The target was a carbohydrate-binding domain-containing protein from Bacillota.

Target sequence: MQFWISCTGEAPNLESLPVADIVDYPLEPAEYKPFAQARLCLTPSLLLVELWAFEVRPEPESSLRAVFFPEGNGGPVLSFQCWSGGRWEAYRDGRPVEPEVHPLSGENLQGVYWGTRVSFPRSWVETAPGALCPGTVLYGNLYKLSDSPRKPHQGSLFPADFAGGHPEAFPSMGSFQIVSY

Starting minibinder sequence: MGIIEEFAEIYRKNKLTDEEFIKFAEQRLQNRKNRHKSQPGFDKADEKELLKRLKKIGKALKEFLKSQN

Co-folded model of the target and the binder:
């Protein structure tokens, strides 16, 4: 499975970017399957990830998550997770890190939403300066999650091994193709 | 951009009459409602909250149109 990350300038128009639909909910009997979306771009200095969940009444357990393997299988992992109440956490190779995070909420013509825009320094997602360029790949996945006893759900952008208990192992990653804008 | 600003931009950019704008806004808000309702597990409490938000939007759009006329 693959999706496209556009290389942009430093002030991208995120509304013009392709929408990644976080809608693969394979577990049964999952009754609640909220729509979630992402937009991603690579600026000269940052990987920008904007995550939206179209939940009218999100529970505190409701979360959006991004996982990347910049060095592929067996390498360090970059992870980010945010909850509907504004809490978030991020890790790089198991150590807490502080990306730039901007919580979002509101409503527009598509729906009522909450979400986050997170910016990661390019050095966290590249093997060397400039290595992440058109024609290359960033491995990862995006998730919409909750362990709520009332509305549990586990969804992803790319098919992930939720049933086997390995939804964030490298085989559950897809390919983000880096392309010219 | 918030929903009132989105509607305002559409009104001005397309030079809509007030009647055309009202019909467009009603259709778009119904489509938005239908999109939320199509999510598995959307329940009556969600619907009640969405209706509450729609009423606020309706009031704001009426105020917007008065400001344009």
């Amino acid at each position: 499975m693959q999706f496209w990350i556009s290389c942009t300038g430093e002030a991208p128009n995120l509304e013009s970017l392709p929408v990644a639909d976080i809608v693969d909910y394979p577990l049964e009997p999952a009754e609640y399957k909220p729509f979630a979306q992402a937009r991603l771009c690579l600026t000269p200095s940052l990987l920008l990830v904007e995550l939206w969940a179209f939940e009218v009444r999100p529970e505190p357990e409701s979360s959006l998550r991004a996982v990347f393997f910049p060095e592929g299988n067996g390498g360090p992992v970059l992870s980010f997770q945010c909850w509907s109440g504004g809490r978030w956490e991020a890790y790089r190779d198991g150590r807490p890190v502080e990306p730039e995070v901007h919580p979002l909420s509101g409503e527009n013509l598509q729906g009522v939403y909450w979400g986050t825009r997170v910016s990661f320094p390019r050095s966290w997602v590249e093997t060397a300066p400039g290595a992440l360029c058109p024609g290359t790949v960033l491995y990862g996945n995006l998730y919409k999650l909750s362990d709520s006893p009332r509305k549990p759900h586990q969804g992803s952008l790319f098919p992930a091994d939720f049933a086997g208990g390995h939804p964030e192992a490298f085989p559950s990653m897809g390919s983000f193709q880096i392309v010219s804008y | 951009m918030g929903i009132i600003e989105e509607f305002a931009e559409i009104y001005r950019k397309n030079k809509l009459t007030d009647e055309e704008f009202i019909k467009f806004a009603e259709q778009r808000l119904q489509n938005r409602k239908n999109r939320h309702k199509s999510q598995p597990g959307f329940d009556k409490a969600d619907e009640k909250e969405l209706l509450k938000r729609l009423k606020k939007i309706g009031k704001a759009l009426k105020e917007f149109l008065k400001s344009q006329n």

All structures were modelled, so every effect on binding was a prediction rather than a measurement.

The first variant, H36Y, was predicted to bind far worse than the starting design. His36, on the binder's second helix, had rested against target Phe54, Val56, Gly111 and Val112 and hydrogen-bonded to the Val112 backbone. With tyrosine the complex could not be modelled reliably, so a poor fit of the larger ring was only an inference.

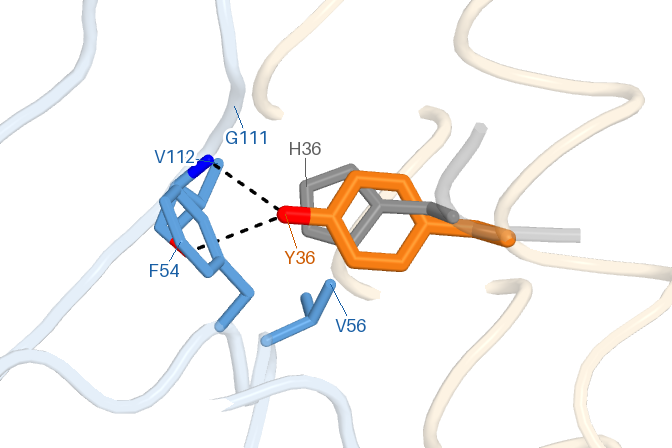
H36Y beside target Phe54, Val56, Gly111 and Val112, with the old side chain gray, the new one orange and target residues blue. Only one of the repeated predictions is pictured each time, with dashes for its possible hydrogen bonds; only those that persist from model to model count as bonds in the text.

R28I, also on the second helix, was favored by the calculation and became the parent for subsequent replacements. Both side chains lay against target Leu109, and a compact hydrophobic residue probably suited that leucine better than a long, charged one. The gain came although binder Arg35 lost its hydrogen bond to the target Gln110 backbone.

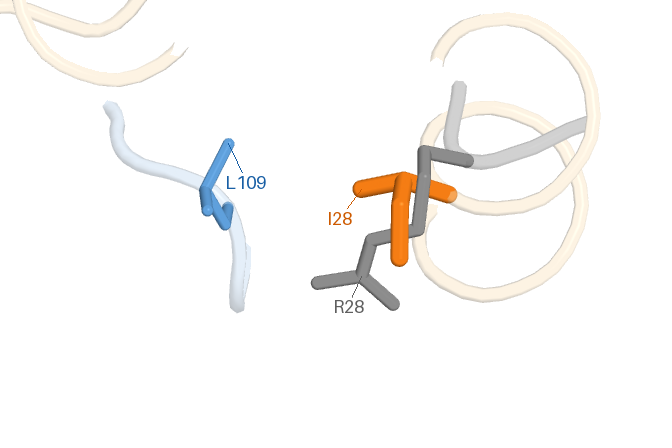
R28I next to target Leu109.

On this new parent, H36Y again made the modelled interaction much weaker. No dependable placement emerged to show what became of the histidine's packing or its bond to target Val112.

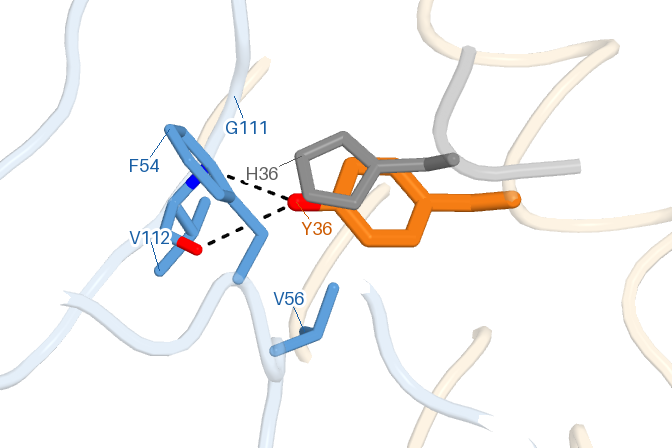
H36Y among target Phe54, Val56, Gly111 and Val112.

Predicted affinity was higher with L54H, which was carried forward. Neither leucine nor histidine at this position on the binder's third helix kept a steady contact with the target, so the interface did not explain the gain.

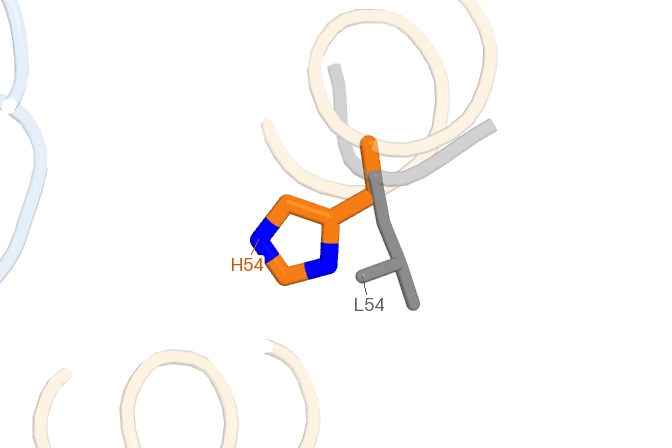
L54H, with no target residue near enough to draw.

A45V was inferior by the score. Alanine and valine at this third-helix site both leaned on target Arg57, so the extra bulk found no new partner. Valine's lower helix propensity may have been the cost.

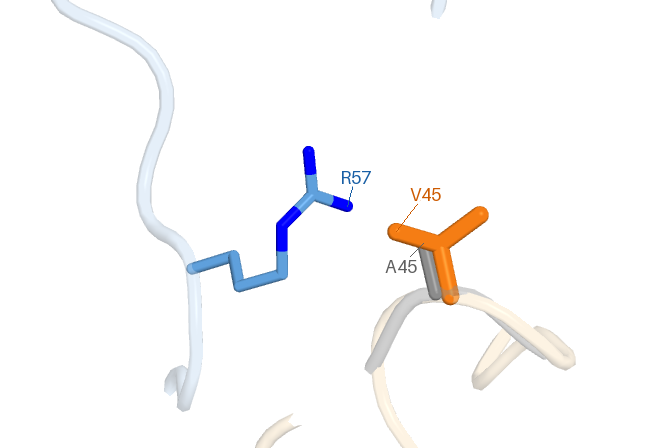
A45V alongside target Arg57.

H36Y, now on the parent carrying R28I+L54H, was predicted to bind worse. This time the tyrosine could be placed: it met target Phe54, Val56 and Gly111 and kept the hydrogen bond to Val112, but no longer packed against that valine. Binder Gln39 lost its bond to the target Phe54 backbone, and binder Ala45 left target Arg57, suggesting that the larger ring was accommodated at its neighbours' expense.

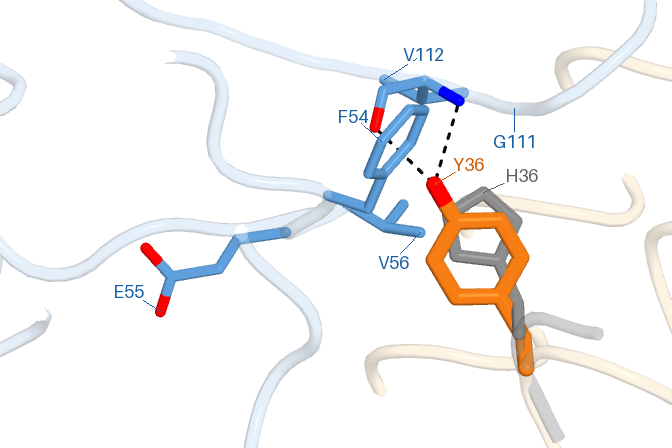
H36Y with target Phe54, Glu55, Val56, Gly111 and Val112.

The calculation disfavored E6Q+G41L+A45E. Binder Gln6, on the first helix, and Glu45 kept their predecessors' contacts. Leu41, in the loop between the second and third helices, reached target Glu31 and Lys151, and its neighbours gained contacts too. Binder His36, however, came away from target Phe54, Val56 and Gly111, which may have outweighed those additions.

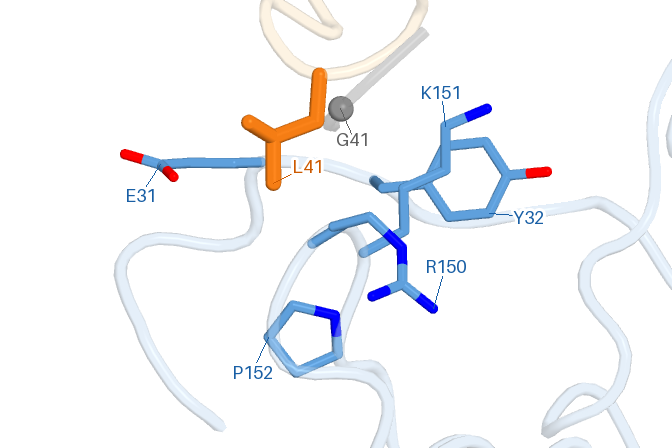
G41L near target Glu31, Tyr32 and Lys151, with the old binder laid onto the new pose.

With I3M+R32K+D46E, predicted affinity was far lower. Met3 on the first helix and Lys32 on the second still lay along the target strand around Leu109, and the lysine preserved the salt bridge to target Glu107. On the third helix, Asp46 had formed salt bridges with target Arg57 and Lys151, whereas Glu46 kept only the latter. That loss may have contributed, but the three replacements could not be judged separately.

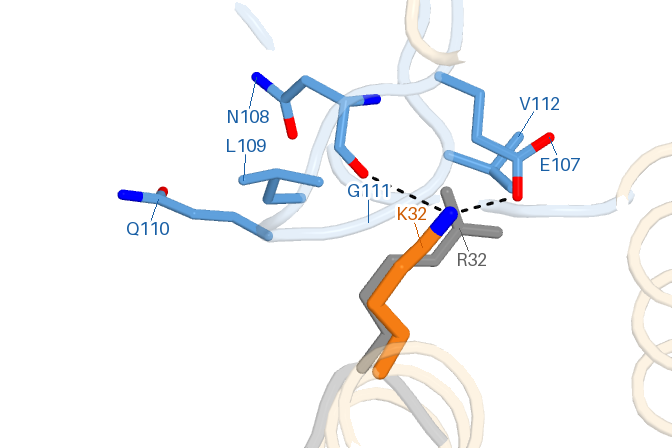
R32K along the target stretch from Glu107 to Val112.

G41L alone was strongly disfavored by the calculation. Glycine had only grazed target Glu31 and Tyr32; leucine packed against both and against Lys151, and made a main-chain hydrogen bond with Glu31. Yet binder His36 again lost target Phe54 and Val56, and binder Arg32 lost target Leu109. This loop apparently could not seat a leucine without disturbing the second helix.

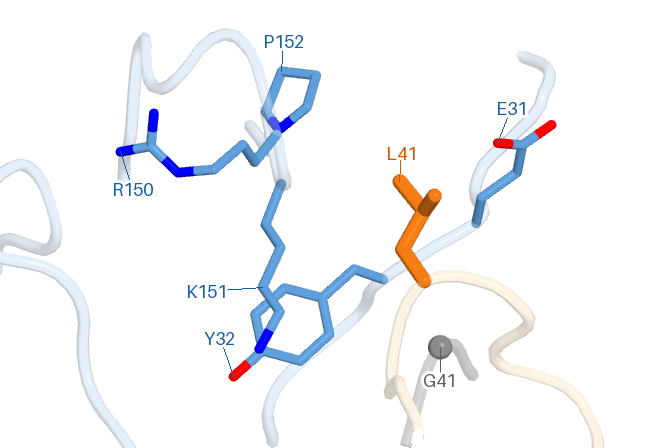
G41L facing target Glu31, Tyr32 and Lys151.

The modelled interaction got stronger with Q39N+P40G+G41L, and this variant became the parent. Asn39, at the end of the second helix, retained the glutamine's hydrogen bonds to the backbones of target Phe35 and Phe54 and took over the main-chain bond to target Lys33 from binder Pro40. Gly40 made little contact, while Leu41 lay against target Glu31, Tyr32 and Lys151. Binder Asp43 gave up its salt bridge to that lysine, but His36 kept all its partners and added target Glu55. The shorter side chain at 39, the more flexible backbone at 40, or both, probably let the leucine settle without displacing the histidine.

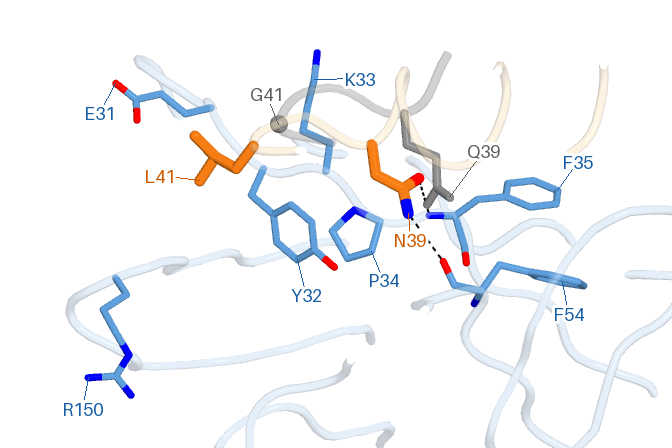
Q39N and G41L with target Glu31 through Phe35, Phe54 and Arg150.

H36Q+L41W+D46E was predicted to bind worse than the new parent. Gln36 touched only target Val56, bonding to its backbone, where the histidine ring had spanned a much broader patch. Trp41 lost target Glu31, and neither Glu46 nor binder Asp43 formed a salt bridge with target Arg57. Any of these losses could have mattered.

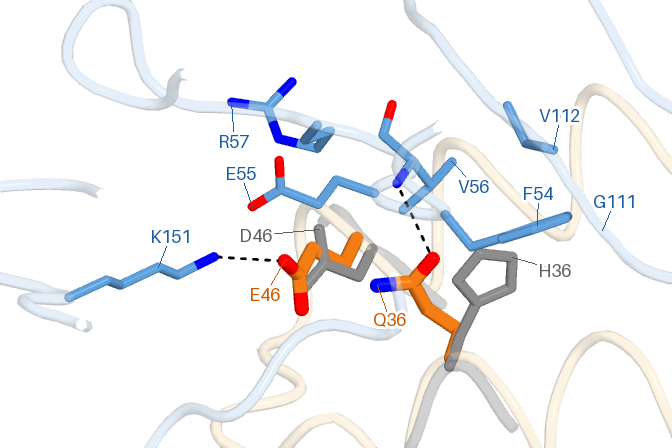
H36Q and D46E near target Phe54, Val56, Arg57, Val112 and Lys151.

By the score, H36W was far inferior. Tryptophan merely brushed target Val56, giving up the histidine's other packing and its bond to the target Val112 backbone. Taken with tyrosine and glutamine, this suggested a site suited to a small, flat ring that could also hydrogen-bond.

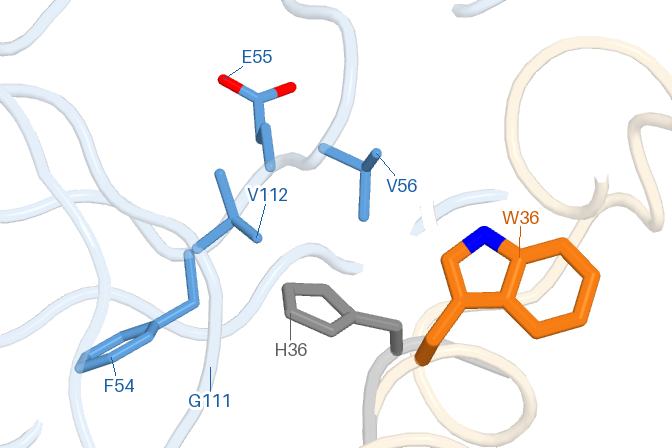
H36W beside target Phe54, Glu55, Val56, Gly111 and Val112.

E6Q left predicted affinity essentially unchanged, and the parent was retained. Glutamine stayed against target Asn108 and Leu109 but dropped the hydrogen bond to the Leu109 backbone, while binder Arg35 regained its bond to target Gln110. The negative charge at binder position 6 seemed dispensable.

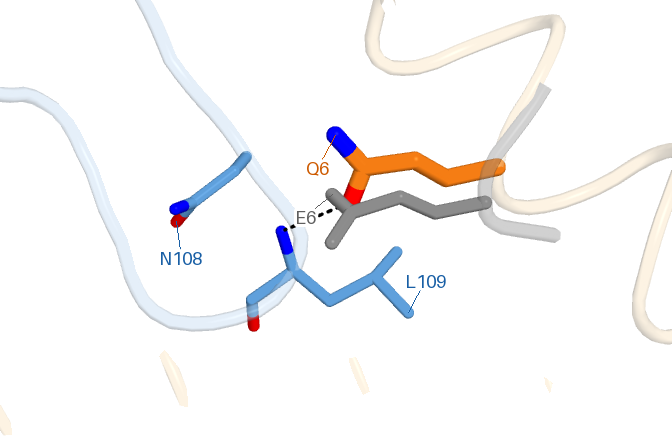
E6Q against target Asn108 and Leu109.

The calculation was indifferent to L50M, which was not kept. Leucine on the third helix had scarcely reached target Val56 and Val112. Methionine made fuller contact with Val56, as did binder Asp46, but the added packing brought no evident benefit.

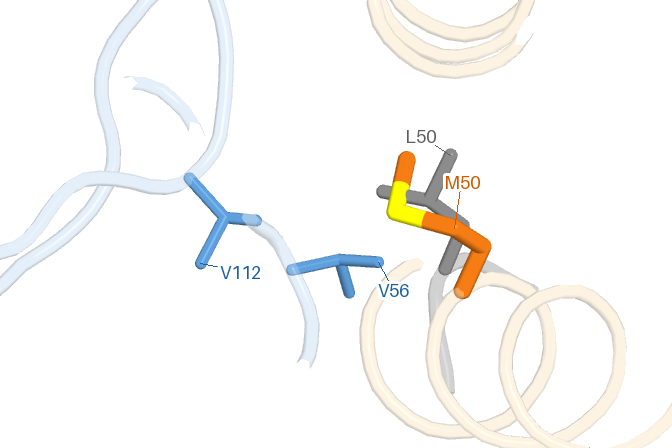
L50M near target Val56 and Val112.

F7W+I10V+R35H weakened the modelled interaction. On the second helix, His35 kept the arginine's contact with target Phe35 and added Phe54 and Gln110. On the first, Trp7 still met target Leu109, but Val10 and Ile3 no longer did, and Glu6 lost its bond to that leucine's backbone. Looser packing around Leu109 was a plausible cause, though no single replacement was isolated.

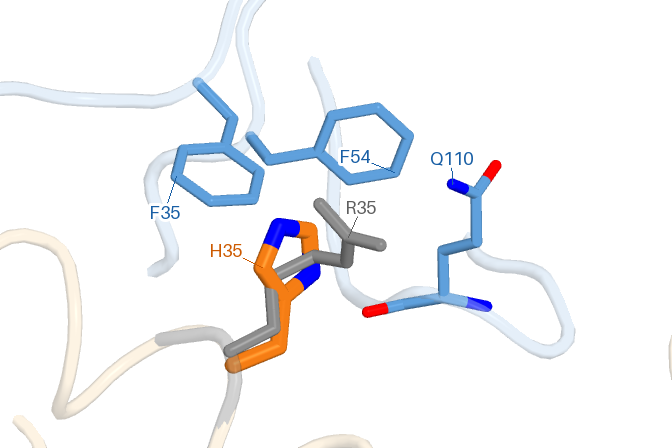
R35H with target Phe35, Phe54 and Gln110.

R32N+N39Y+D46E was predicted to bind much worse. Asn32 offered target Glu107 a hydrogen bond in place of the arginine's salt bridge and no longer touched Leu109. Tyr39 packed against target Phe35 and Phe54 without the asparagine's bonds to their backbones, and Glu46 paired with target Lys151 instead of Arg57. Each replacement thus removed a polar interaction, and the losses may have added up.

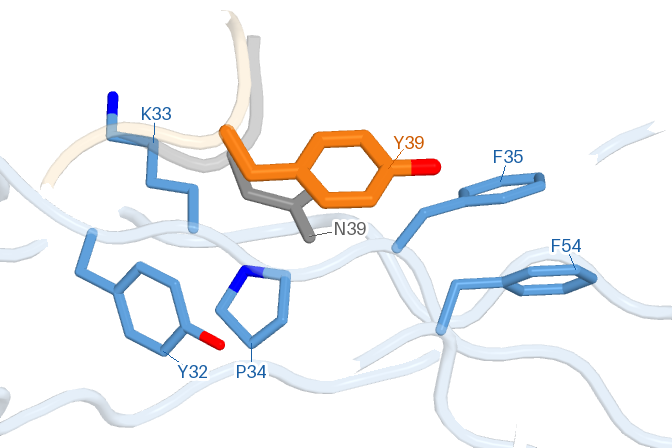
N39Y beside target Tyr32, Lys33, Pro34, Phe35 and Phe54.

Predicted affinity was lower for M1P+E6P+I28F. Pro1 lost the terminal methionine's glancing contact with target Glu15, while Phe28 stayed on target Leu109. Pro6 also touched Leu109 but lost the bond to its backbone and the contact with Asn108. Proline lacks an amide hydrogen and may have distorted the first helix, consistent with binder Ile3 leaving target Glu107.

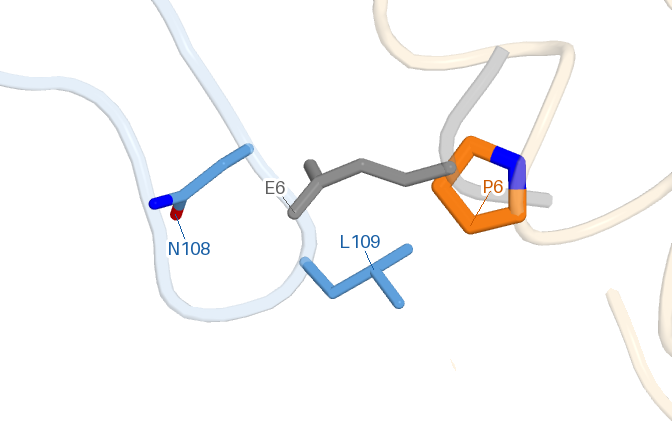
E6P next to target Asn108 and Leu109.

D46G was disfavored by the calculation. Removing the carboxylate abolished its salt bridge to target Arg57, and binder His36 lost its packing with target Phe54, Glu55 and Gly111. Both the missing charge and glycine's tendency to loosen a helix could have contributed.

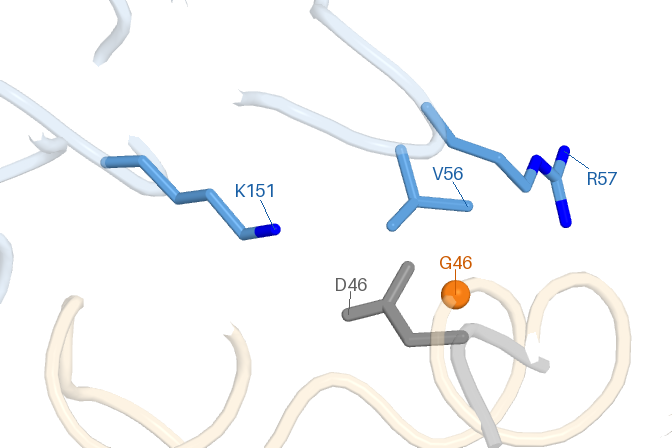
D46G with target Val56, Arg57 and Lys151.

The best design overall carried R28I+Q39N+P40G+G41L+L54H. It was predicted to bind far better than the starting design, with a confidently modelled interface.

Final sequence: MGIIEEFAEIYRKNKLTDEEFIKFAEQILQNRKNRHKSNGLFDKADEKELLKRHKKIGKALKEFLKSQN

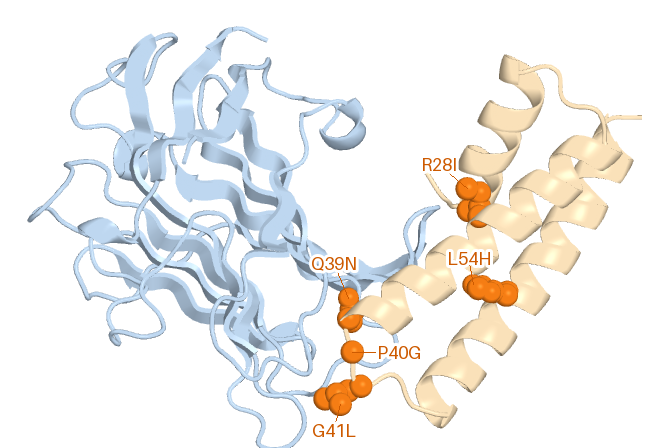
The final complex, with the target pale blue, the binder pale orange and the side chains that differ from the start as orange spheres.

The predictions most consistently favored histidine at binder position 36, packed between target Phe54 to Val56 and Gly111 to Val112 and bonded to the Val112 backbone. Around target Leu109 they favored a hydrophobic cluster of binder Ile3, Phe7 and Ile28, with either glutamate or glutamine at position 6. Complementary charges completed the preferred interface: binder Arg32 and Arg53 paired with target Glu107, and binder Asp43 and Asp46 with target Arg57. At binder position 39, an amide side chain that could bond to the target backbone appeared to suit the site, and Leu41 was favored only together with Asn39 and Gly40.

The calculations argued against larger aromatics at binder position 36, valine at 45, glycine at 46 and leucine at 41 in the original loop. Glutamate at 46, replacements of Arg32 and proline in the first helix were also suspect, though they appeared only in combinations. Above all, extra contacts at the binder's loop were not rewarded when they came at the expense of His36.